The target was a START domain-containing protein from Alcanivoracaceae.

Target sequence: MEASGTSKWLTAGLLAGSMMLAPLAHAAGWEPVKEGQGRTEVSTYEKAVDDSPVKAFRGVTEVKAPVLSVLAVMADAQACAEWLYQCQSLELRDNDQAYIRFKGIWPAKDRDALIQTETTQDRDGGAITLASHKVDGEPEHDGYVRVAALRDRFVLTPLEDGWTRIEFETFIDPGGNVSSVANVISDQAPKETLQGLRKLAGSDAYQGAKLDQALVRYPELKGMTLPESHQPE

Starting minibinder sequence: MKKTKRDKIIDEIIELKKKEPDAEKTIDEFLKAYKKYLNFSPEEKEKFREKFFGLGDDLTETGKELKKLFDKLEKL

Structure prediction before any mutation:
């Protein structure tokens, strides 16, 4: 084992006399699936989730668009099917909730969830986190299987020169016969989601977006602060 | 020229592709595998059934139609 540098000579030899090599990094860490080239091509990662046949996935990209443009896309319920992987529709509800329907892959049924989103910002005009999870309270709907779990997290970091870094983590247990559908859940979810979000956030329809557009879905951002290069003109 | 009972059921399965545009790839895979299915071992037949019909109540209505047509093929 090349350990890699551990080691060598310093102290480990003395303490490791009776110890086994440390286990490799565990499933708690993200493993790369595809490394994107340059600032904008999406890099993707996966991570095993204890007691689930479904993995969590993560994607990272940067877009040349202010953070308000990215937020405006995410807050626009009518746009969901254009950017969020497999989104069929999104309906905003009271209390920071939304009802989302996802396309299934035939012959599996479509899926749905009621989700709650919490949003926060780092204090110095820094990253904005939008974290969503499934909640109870939506009645069952014919033709849909309610997901068993959903935890999504976007982190939007304003960068210099009007760029935004977008990190997206997603874990969805689709419910139903999970073992038969688990193999269609892959790093394509963050990849296609971030490609779509970058495309819309950079488009004319969302350039110049202002805070009030984000507040339609994310009212907790009313007091958010922006660095100068992200201020609306 | 005269179609067998099996050929008629296969024609109904092919017609599902017209009702479900997103189903074409899955139905084509099903039909291709079905040509070999009659010669599968019992274990291979069970893997085939699980692959195409293991969803159970998670099947769409047209997925259930495919399952009914397959059940008819099994009774021939």
């Amino acid at each position: 084992m090349e350990a890699s540098g551990t080691s060598k000579w310093l102290t480990a030899g003395l303490l490791a006399g009776s110890m086994m090599l440390a286990p490799l990094a565990h499933a708690a860490g993200w493993e790369p699936v595809k490394e994107g080239q340059g600032r904008t091509e999406v890099s993707t990662y996966e991570k095993a989730v204890d007691d689930s046949p479904v993995k969590a996935f993560r994607g990272v990209t940067e877009v040349k668009a202010p953070v308000l443009s990215v937020l405006a896309v995410m807050a626009d319920a009518q746009a969901c099917a254009e950017w969020l992987y497999q989104c069929q529709s999104l309906e905003l509800r009271d209390n920071d909730q939304a009802y989302i329907r996802f396309k299934g892959i035939w012959p599996a049924k479509d899926r749905d969830a009621l989700i709650q989103t919490e949003t926060t910002q780092d204090r110095d005009g820094g990253a904005i986190t939008l974290a969503s999870h499934k909640v109870d309270g939506e009645p069952e709907h014919d033709g849909y299987v309610r997901v068993a779990a959903l935890r999504d997290r976007f982190v939007l970091t304003p960068l210099e020169d009007g760029w935004t870094r977008i990190e997206f983590e997603t874990f969805i247990d689709p419910g139903g016969n999970v073992s038969s559908v688990a193999n269609v859940i892959s790093d394509q979810a963050p990849k296609e989601t971030l490609q779509g979000l970058r495309k819309l956030a950079g488009s004319d329809a969302y350039q110049g977006a202002k805070l009030d557009q984000a507040l339609v879905r994310y009212p907790e951002l009313k007091g958010m602060t922006l660095p100068e290069s992200h201020q609306p003109e | 020229m005269k179609k067998t009972k099996r050929d008629k059921i296969i024609d109904e399965i092919i017609e599902l592709k017209k009702k479900e545009p997103d189903a074409e790839k899955t139905i084509d895979e099903f039909l291709k595998a079905y040509k070999k299915y009659l010669n599968f071992s019992p274990e291979e037949k069970e893997k085939f059934r699980e692959k195409f019909f293991g969803l159970g109540d998670d099947l769409t209505e047209t997925g259930k139609e495919l399952k009914k047509l397959f059940d008819k093929l099994e009774k021939l």

All structures and binding effects reported here were predicted by computation, not measured in a laboratory.

Round 1 tested L55G at a binder loop leucine that lay against the target's Pro107 and Ala108. The edit was predicted to boost affinity, and the variant became the template. Gly55 only grazed the target's Asn177, so the contacts did not explain the gain.

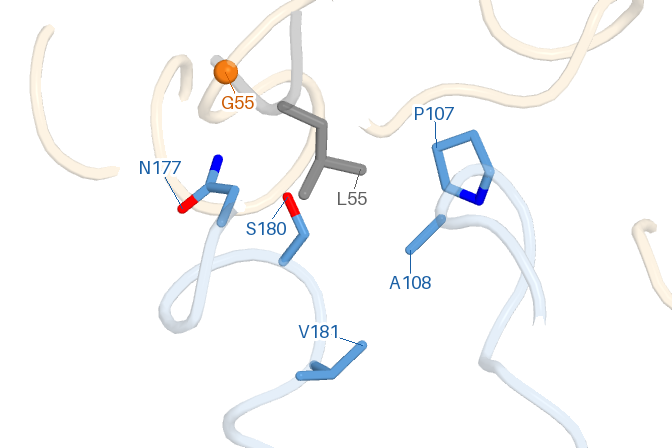
L55G near target Pro107, Ala108 and Asn177, with the old side chain gray, the new one orange and target residues blue. The close-ups each come from a single predicted structure, whose polar contacts are dashed; the text counts only contacts that most of the models share.

Round 2 modeled T26Y in helix 2, where the threonine touched the target's Trp106 and hydrogen-bonded to its backbone. Predicted binding was essentially unaffected, and the template was kept. Tyr26 lay against target Trp106 and Pro107, its broader contact perhaps offsetting the lost hydrogen bond.

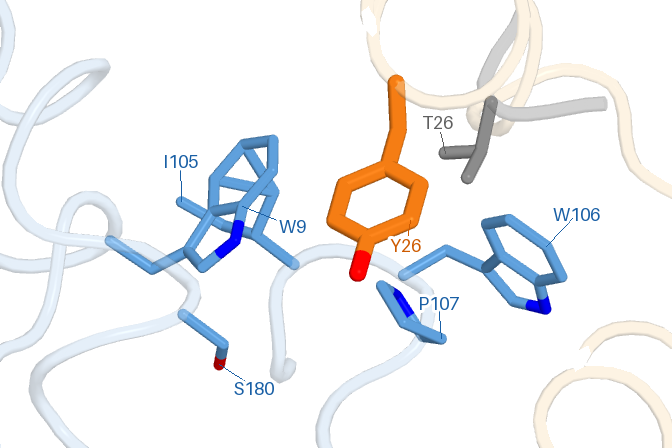
T26Y beside target Trp106 and Pro107.

Round 3 combined L16T, E20R, D22E and I27P. Binder Leu16, Glu20 and Ile27 had rested on target Trp106, while Asp22 only brushed it. Much predicted affinity was lost. Arg20 still met the tryptophan, but Thr16 and Glu22 made no lasting contact, Pro27 lay against target Ile105, and different helix 2 residues now faced Trp106. Proline may have distorted that helix, although no edit was isolated.

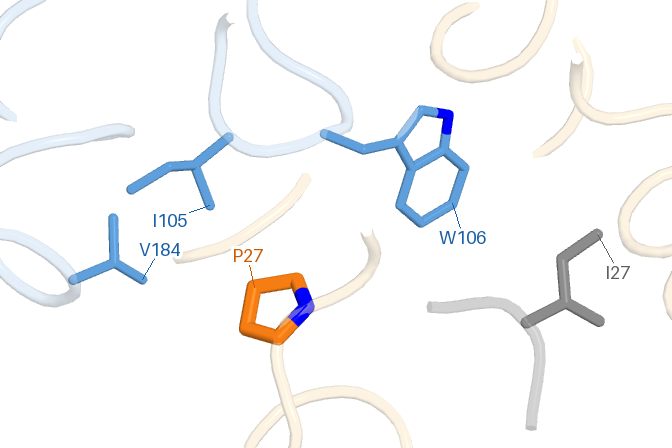
I27P near target Ile105 and Trp106, with the old binder laid onto the new pose.

Round 4 made T62A in helix 4, replacing a threonine that touched and hydrogen-bonded to target Trp106. The computed verdict was strongly unfavorable. No reliable binding arrangement emerged, suggesting that the hydroxyl group, which alanine lacks, helped anchor the tryptophan.

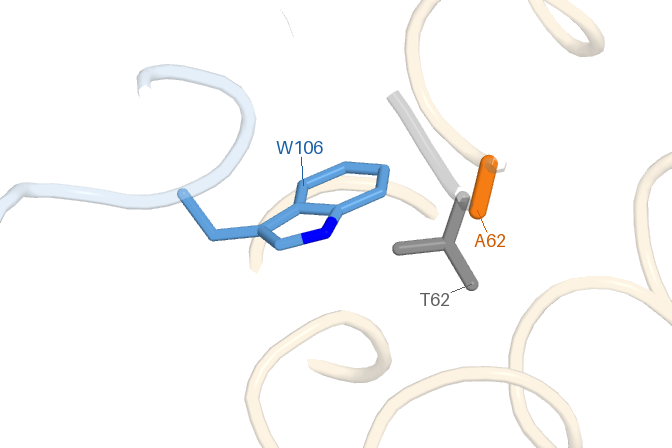
T62A beside target Trp106.

Round 5 combined T26Y, G55L, L59V and F70L. Binder Thr26 had contacted target Trp106, Gly55 had grazed Asn177, Leu59 had lain on Pro107, and Phe70 had no persistent target contact. Predicted binding was judged better than the template's, and all four edits were carried forward. Tyr26, Leu55 and Val59 all met target Pro107, while Leu70 stayed off the interface. The target's Ser179 and Ser180 gained hydrogen bonds to the binder backbone. Snugger enclosure of the proline may have helped, but no single edit could be credited: T26Y alone had been neutral, and G55L reversed an earlier gain.

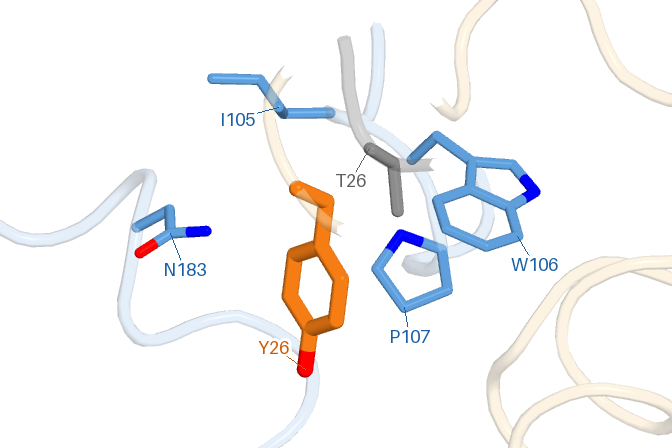
T26Y beside target Trp106 and Pro107.

Round 6 introduced I27Y, E50D, D58E and V59L. Binder Ile27 had touched target Trp106, the Glu50 backbone had bonded to Ser179, and Val59 had lain on Pro107. Binder Asp58 had formed a salt bridge with target Arg111 and hydrogen bonds with Lys109, Asn177 and Ser180. The modeled association was far weaker than the template's, with no dependable placement. Leucine had been tolerated at position 59 earlier, making the bulkier Tyr27 or longer Glu58 more plausible, though unproven, causes.

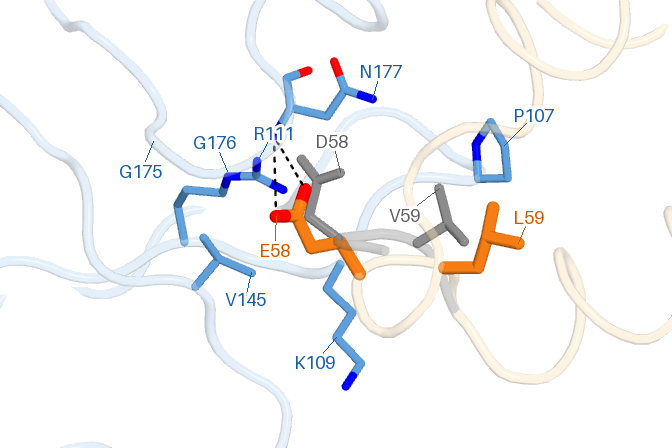
D58E and V59L near target Pro107, Lys109, Arg111 and Asn177.

Round 7 tested I27K alone, at the helix 2 isoleucine that rested on target Trp106. The edit severely compromised predicted affinity, and the complex could not be modeled with confidence. A charged lysine was probably a poor substitute for a compact hydrophobic group beside the indole ring.

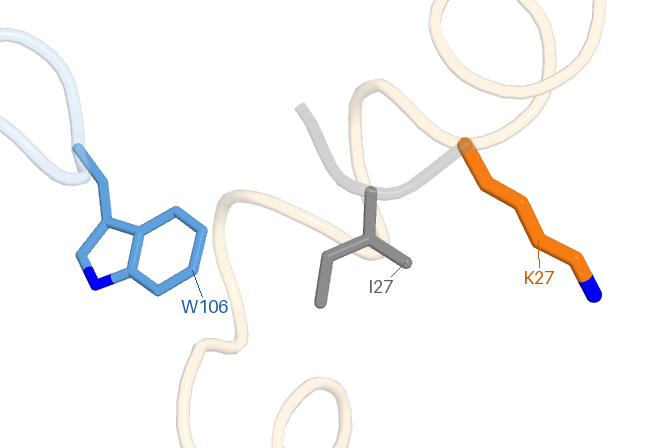
I27K beside target Trp106, with the variant laid onto the earlier design's pose.

Round 8 modeled K51R in helix 3, where the lysine made only glancing contact with target Ser179 and Asn183. The edit appeared to enhance predicted binding and entered the template. Arg51 lay against target Ala182 and hydrogen-bonded to Asn183, while its backbone and that of binder Gly54 bonded to Ser179. Since the charge was unchanged, arginine's reach and additional hydrogen-bond donors probably secured this target helix.

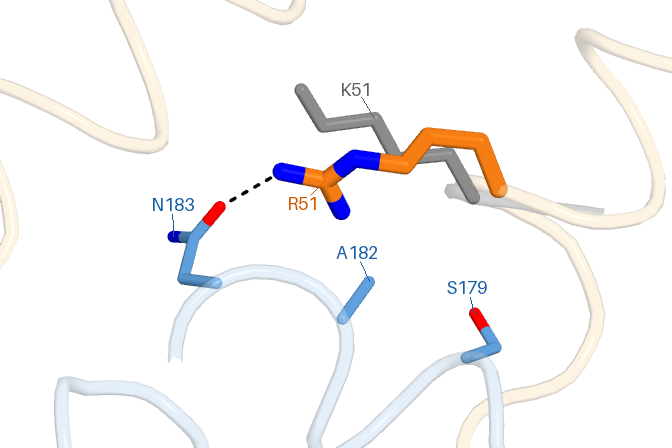
K51R beside target Ser179, Ala182 and Asn183.

Round 9 made D22F at a binder loop position that only brushed target Trp106. Predicted affinity was neither gained nor lost, and the template stood. Phe22 was equally peripheral, apparently too poorly placed to stack on the tryptophan.

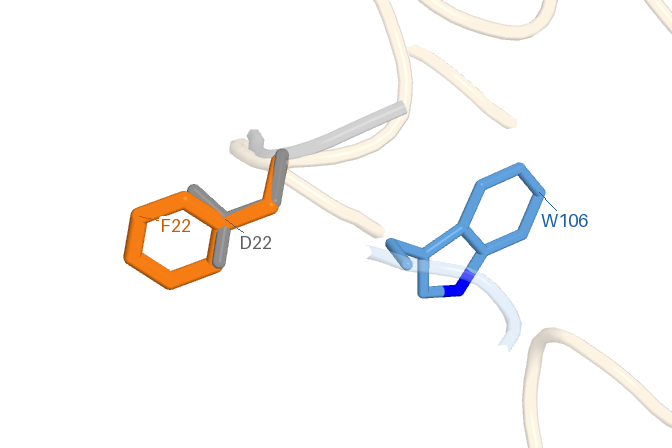
D22F near target Trp106.

Round 10 tested E20F in the same loop, where the glutamate lay against target Trp106. The computed verdict was unfavorable. Phe20 hardly reached the tryptophan, and binder Arg51 lost its contacts with target Ala182 and Asn183. The rigid ring may have fitted less well than the flexible glutamate, shifting the binder.

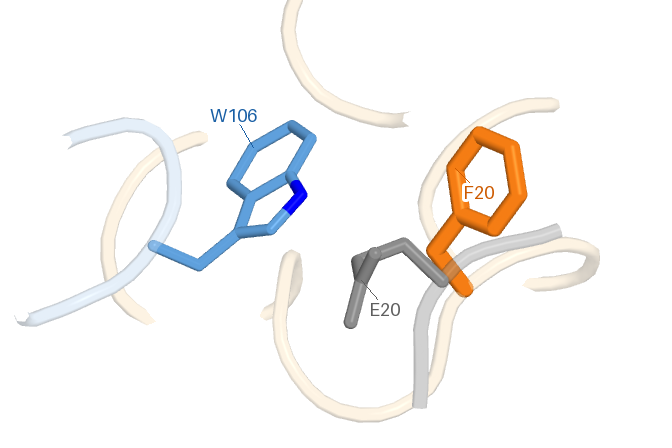
E20F near target Trp106.

Round 11 applied D58Y to the loop aspartate that paired with target Arg111 and hydrogen-bonded to Lys109, Asn177 and Ser180. Against the template, predicted binding was judged worse. Tyr58 kept the backbone bond to target Lys109 and lay against Val145, Gly175 and Gly176, but the salt bridge and other hydrogen bonds disappeared. Nonpolar contact apparently could not replace the short carboxylate's network.

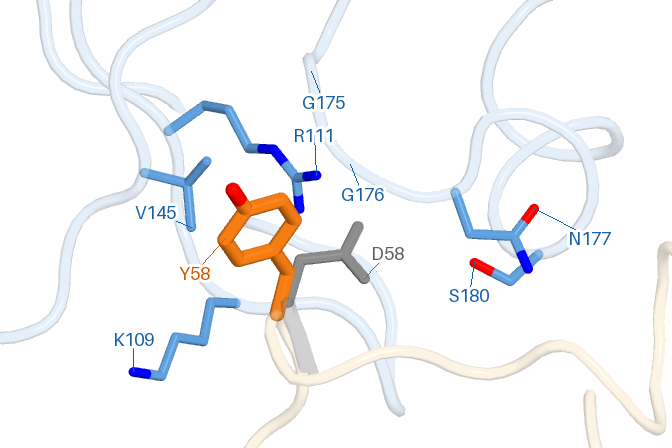
D58Y among target Lys109, Arg111, Val145, Gly176 and Ser180.

Round 12 tested V59M, where the binder's valine touched target Pro107 and Ser180. The modeled association was much weaker than the template's. Met59 kept only the proline contact, and binder Arg51 and Gly54 lost hydrogen bonds to the target helix. Since valine and leucine had both been accommodated, methionine's longer, unbranched chain may have displaced the loop.

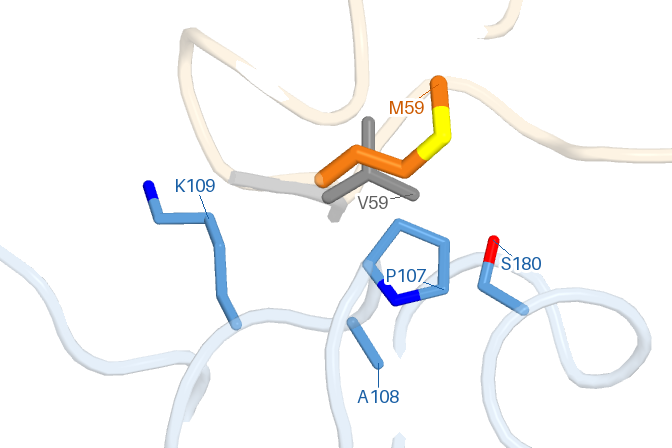
V59M near target Pro107 and Ser180.

Round 13 combined D22E, A23L, L55Y and D58F. Binder Asp22 had brushed target Trp106 and Ala23 had rested on it; Leu55 had touched Pro107, Ser179 and Ser180, and Asp58 had held the network around Arg111. The edits sharply compromised predicted affinity, leaving no trustworthy arrangement. Loss of the carboxylate and crowding by larger side chains were both plausible, but could not be separated.

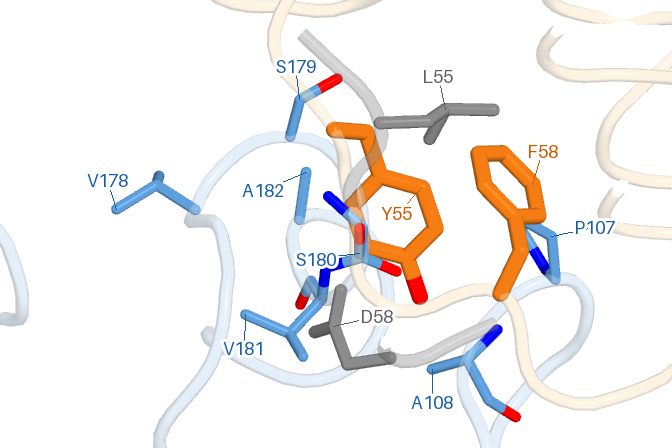
D58F and L55Y near target Pro107, Ser179 and Ser180, with the variant laid onto the earlier design's pose.

Round 14 modeled F53L at a binder loop residue that just grazed target Ser179. Predicted binding appeared unaffected, and the edit was not adopted. Leu53 made the same marginal contact, suggesting that the aromatic ring added little to the interface.

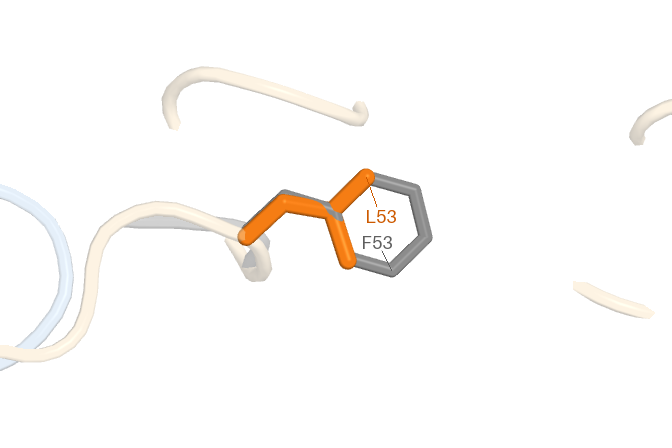
F53L, with no target residue close enough to be drawn.

Round 15 introduced E20L, D22S, D57G and T62M. Binder Glu20 had lain on target Trp106 and Thr62 had hydrogen-bonded to it, while Asp22 and Asp57 only skimmed Trp106 and Lys109, respectively. Predicted affinity fell steeply, and no credible complex was obtained. Removal of the Thr62 hydroxyl, as in round 4, was a likely contributor, although the other edits may have shared responsibility.

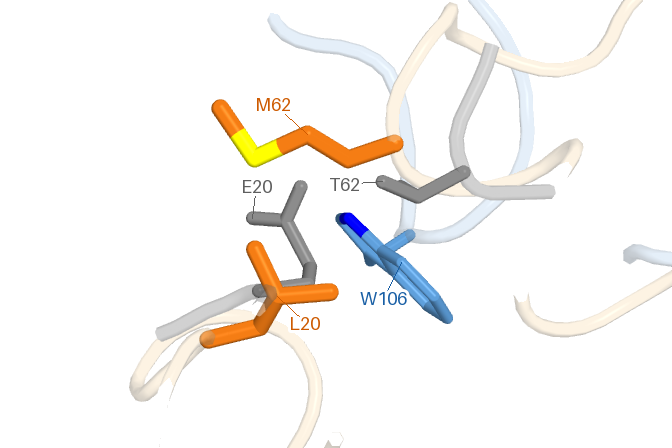
E20L and T62M near target Trp106.

Round 16 combined F40K, F52V, L55F and D58E. Binder Phe40 had no stable target contact, Phe52 had grazed target Ser179, Leu55 had touched Pro107 and both Ser179 and Ser180, and Asp58 had paired with Arg111. The computed verdict was strongly unfavorable. Lys40 and Val52 stayed off the interface, and Phe55 kept only target Pro107. Glu58 retained the backbone bond to target Lys109 and met Val145, but lost the salt bridge. Retaining the charge was apparently insufficient, although the accompanying edits left the cause uncertain.

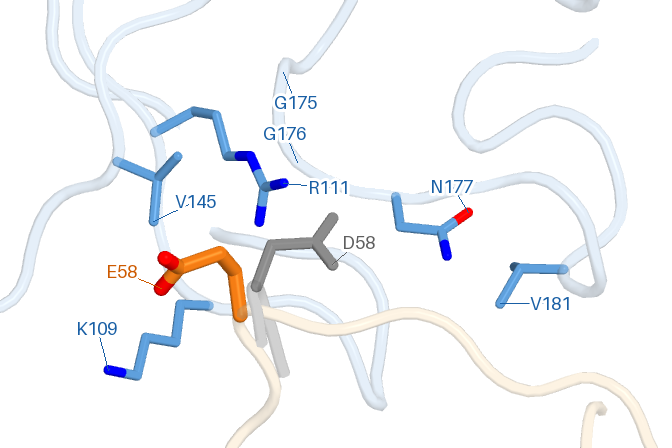
D58E near target Lys109, Arg111 and Val145.

The best design was the round 8 template, carrying T26Y, K51R, L59V and F70L, with Leu55 restored. It was predicted to bind far better than the starting design, through a confidently modeled interface.

Final sequence: MKKTKRDKIIDEIIELKKKEPDAEKYIDEFLKAYKKYLNFSPEEKEKFRERFFGLGDDVTETGKELKKLLDKLEKL

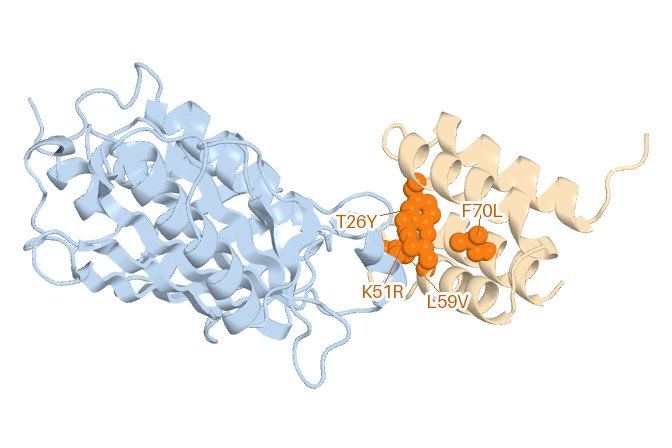
The final complex, with the target pale blue, the binder pale orange and side chains differing from the start shown as orange spheres.

Overall, the predictions favored enclosing the target's Trp106 with binder Glu20, Ala23, Tyr26, Ile27 and Leu66, with hydrogen bonds from Thr60 and Thr62. At target Pro107 they favored branched aliphatic residues at binder positions 55 and 59, although glycine at 55 had helped in an earlier setting. They also favored a short acidic Asp58 facing target Arg111, loop backbone bonds to target Pro107, Lys109, Asn177, Ser179 and Ser180, and Arg51 reaching target Asn183. Peripheral binder positions 22 and 53 tolerated the single edits tried. The changes to avoid, by these predictions, were a positive charge at binder position 27, loss of the hydroxyl at 62, an aromatic ring at 20 or 58, and methionine at 59.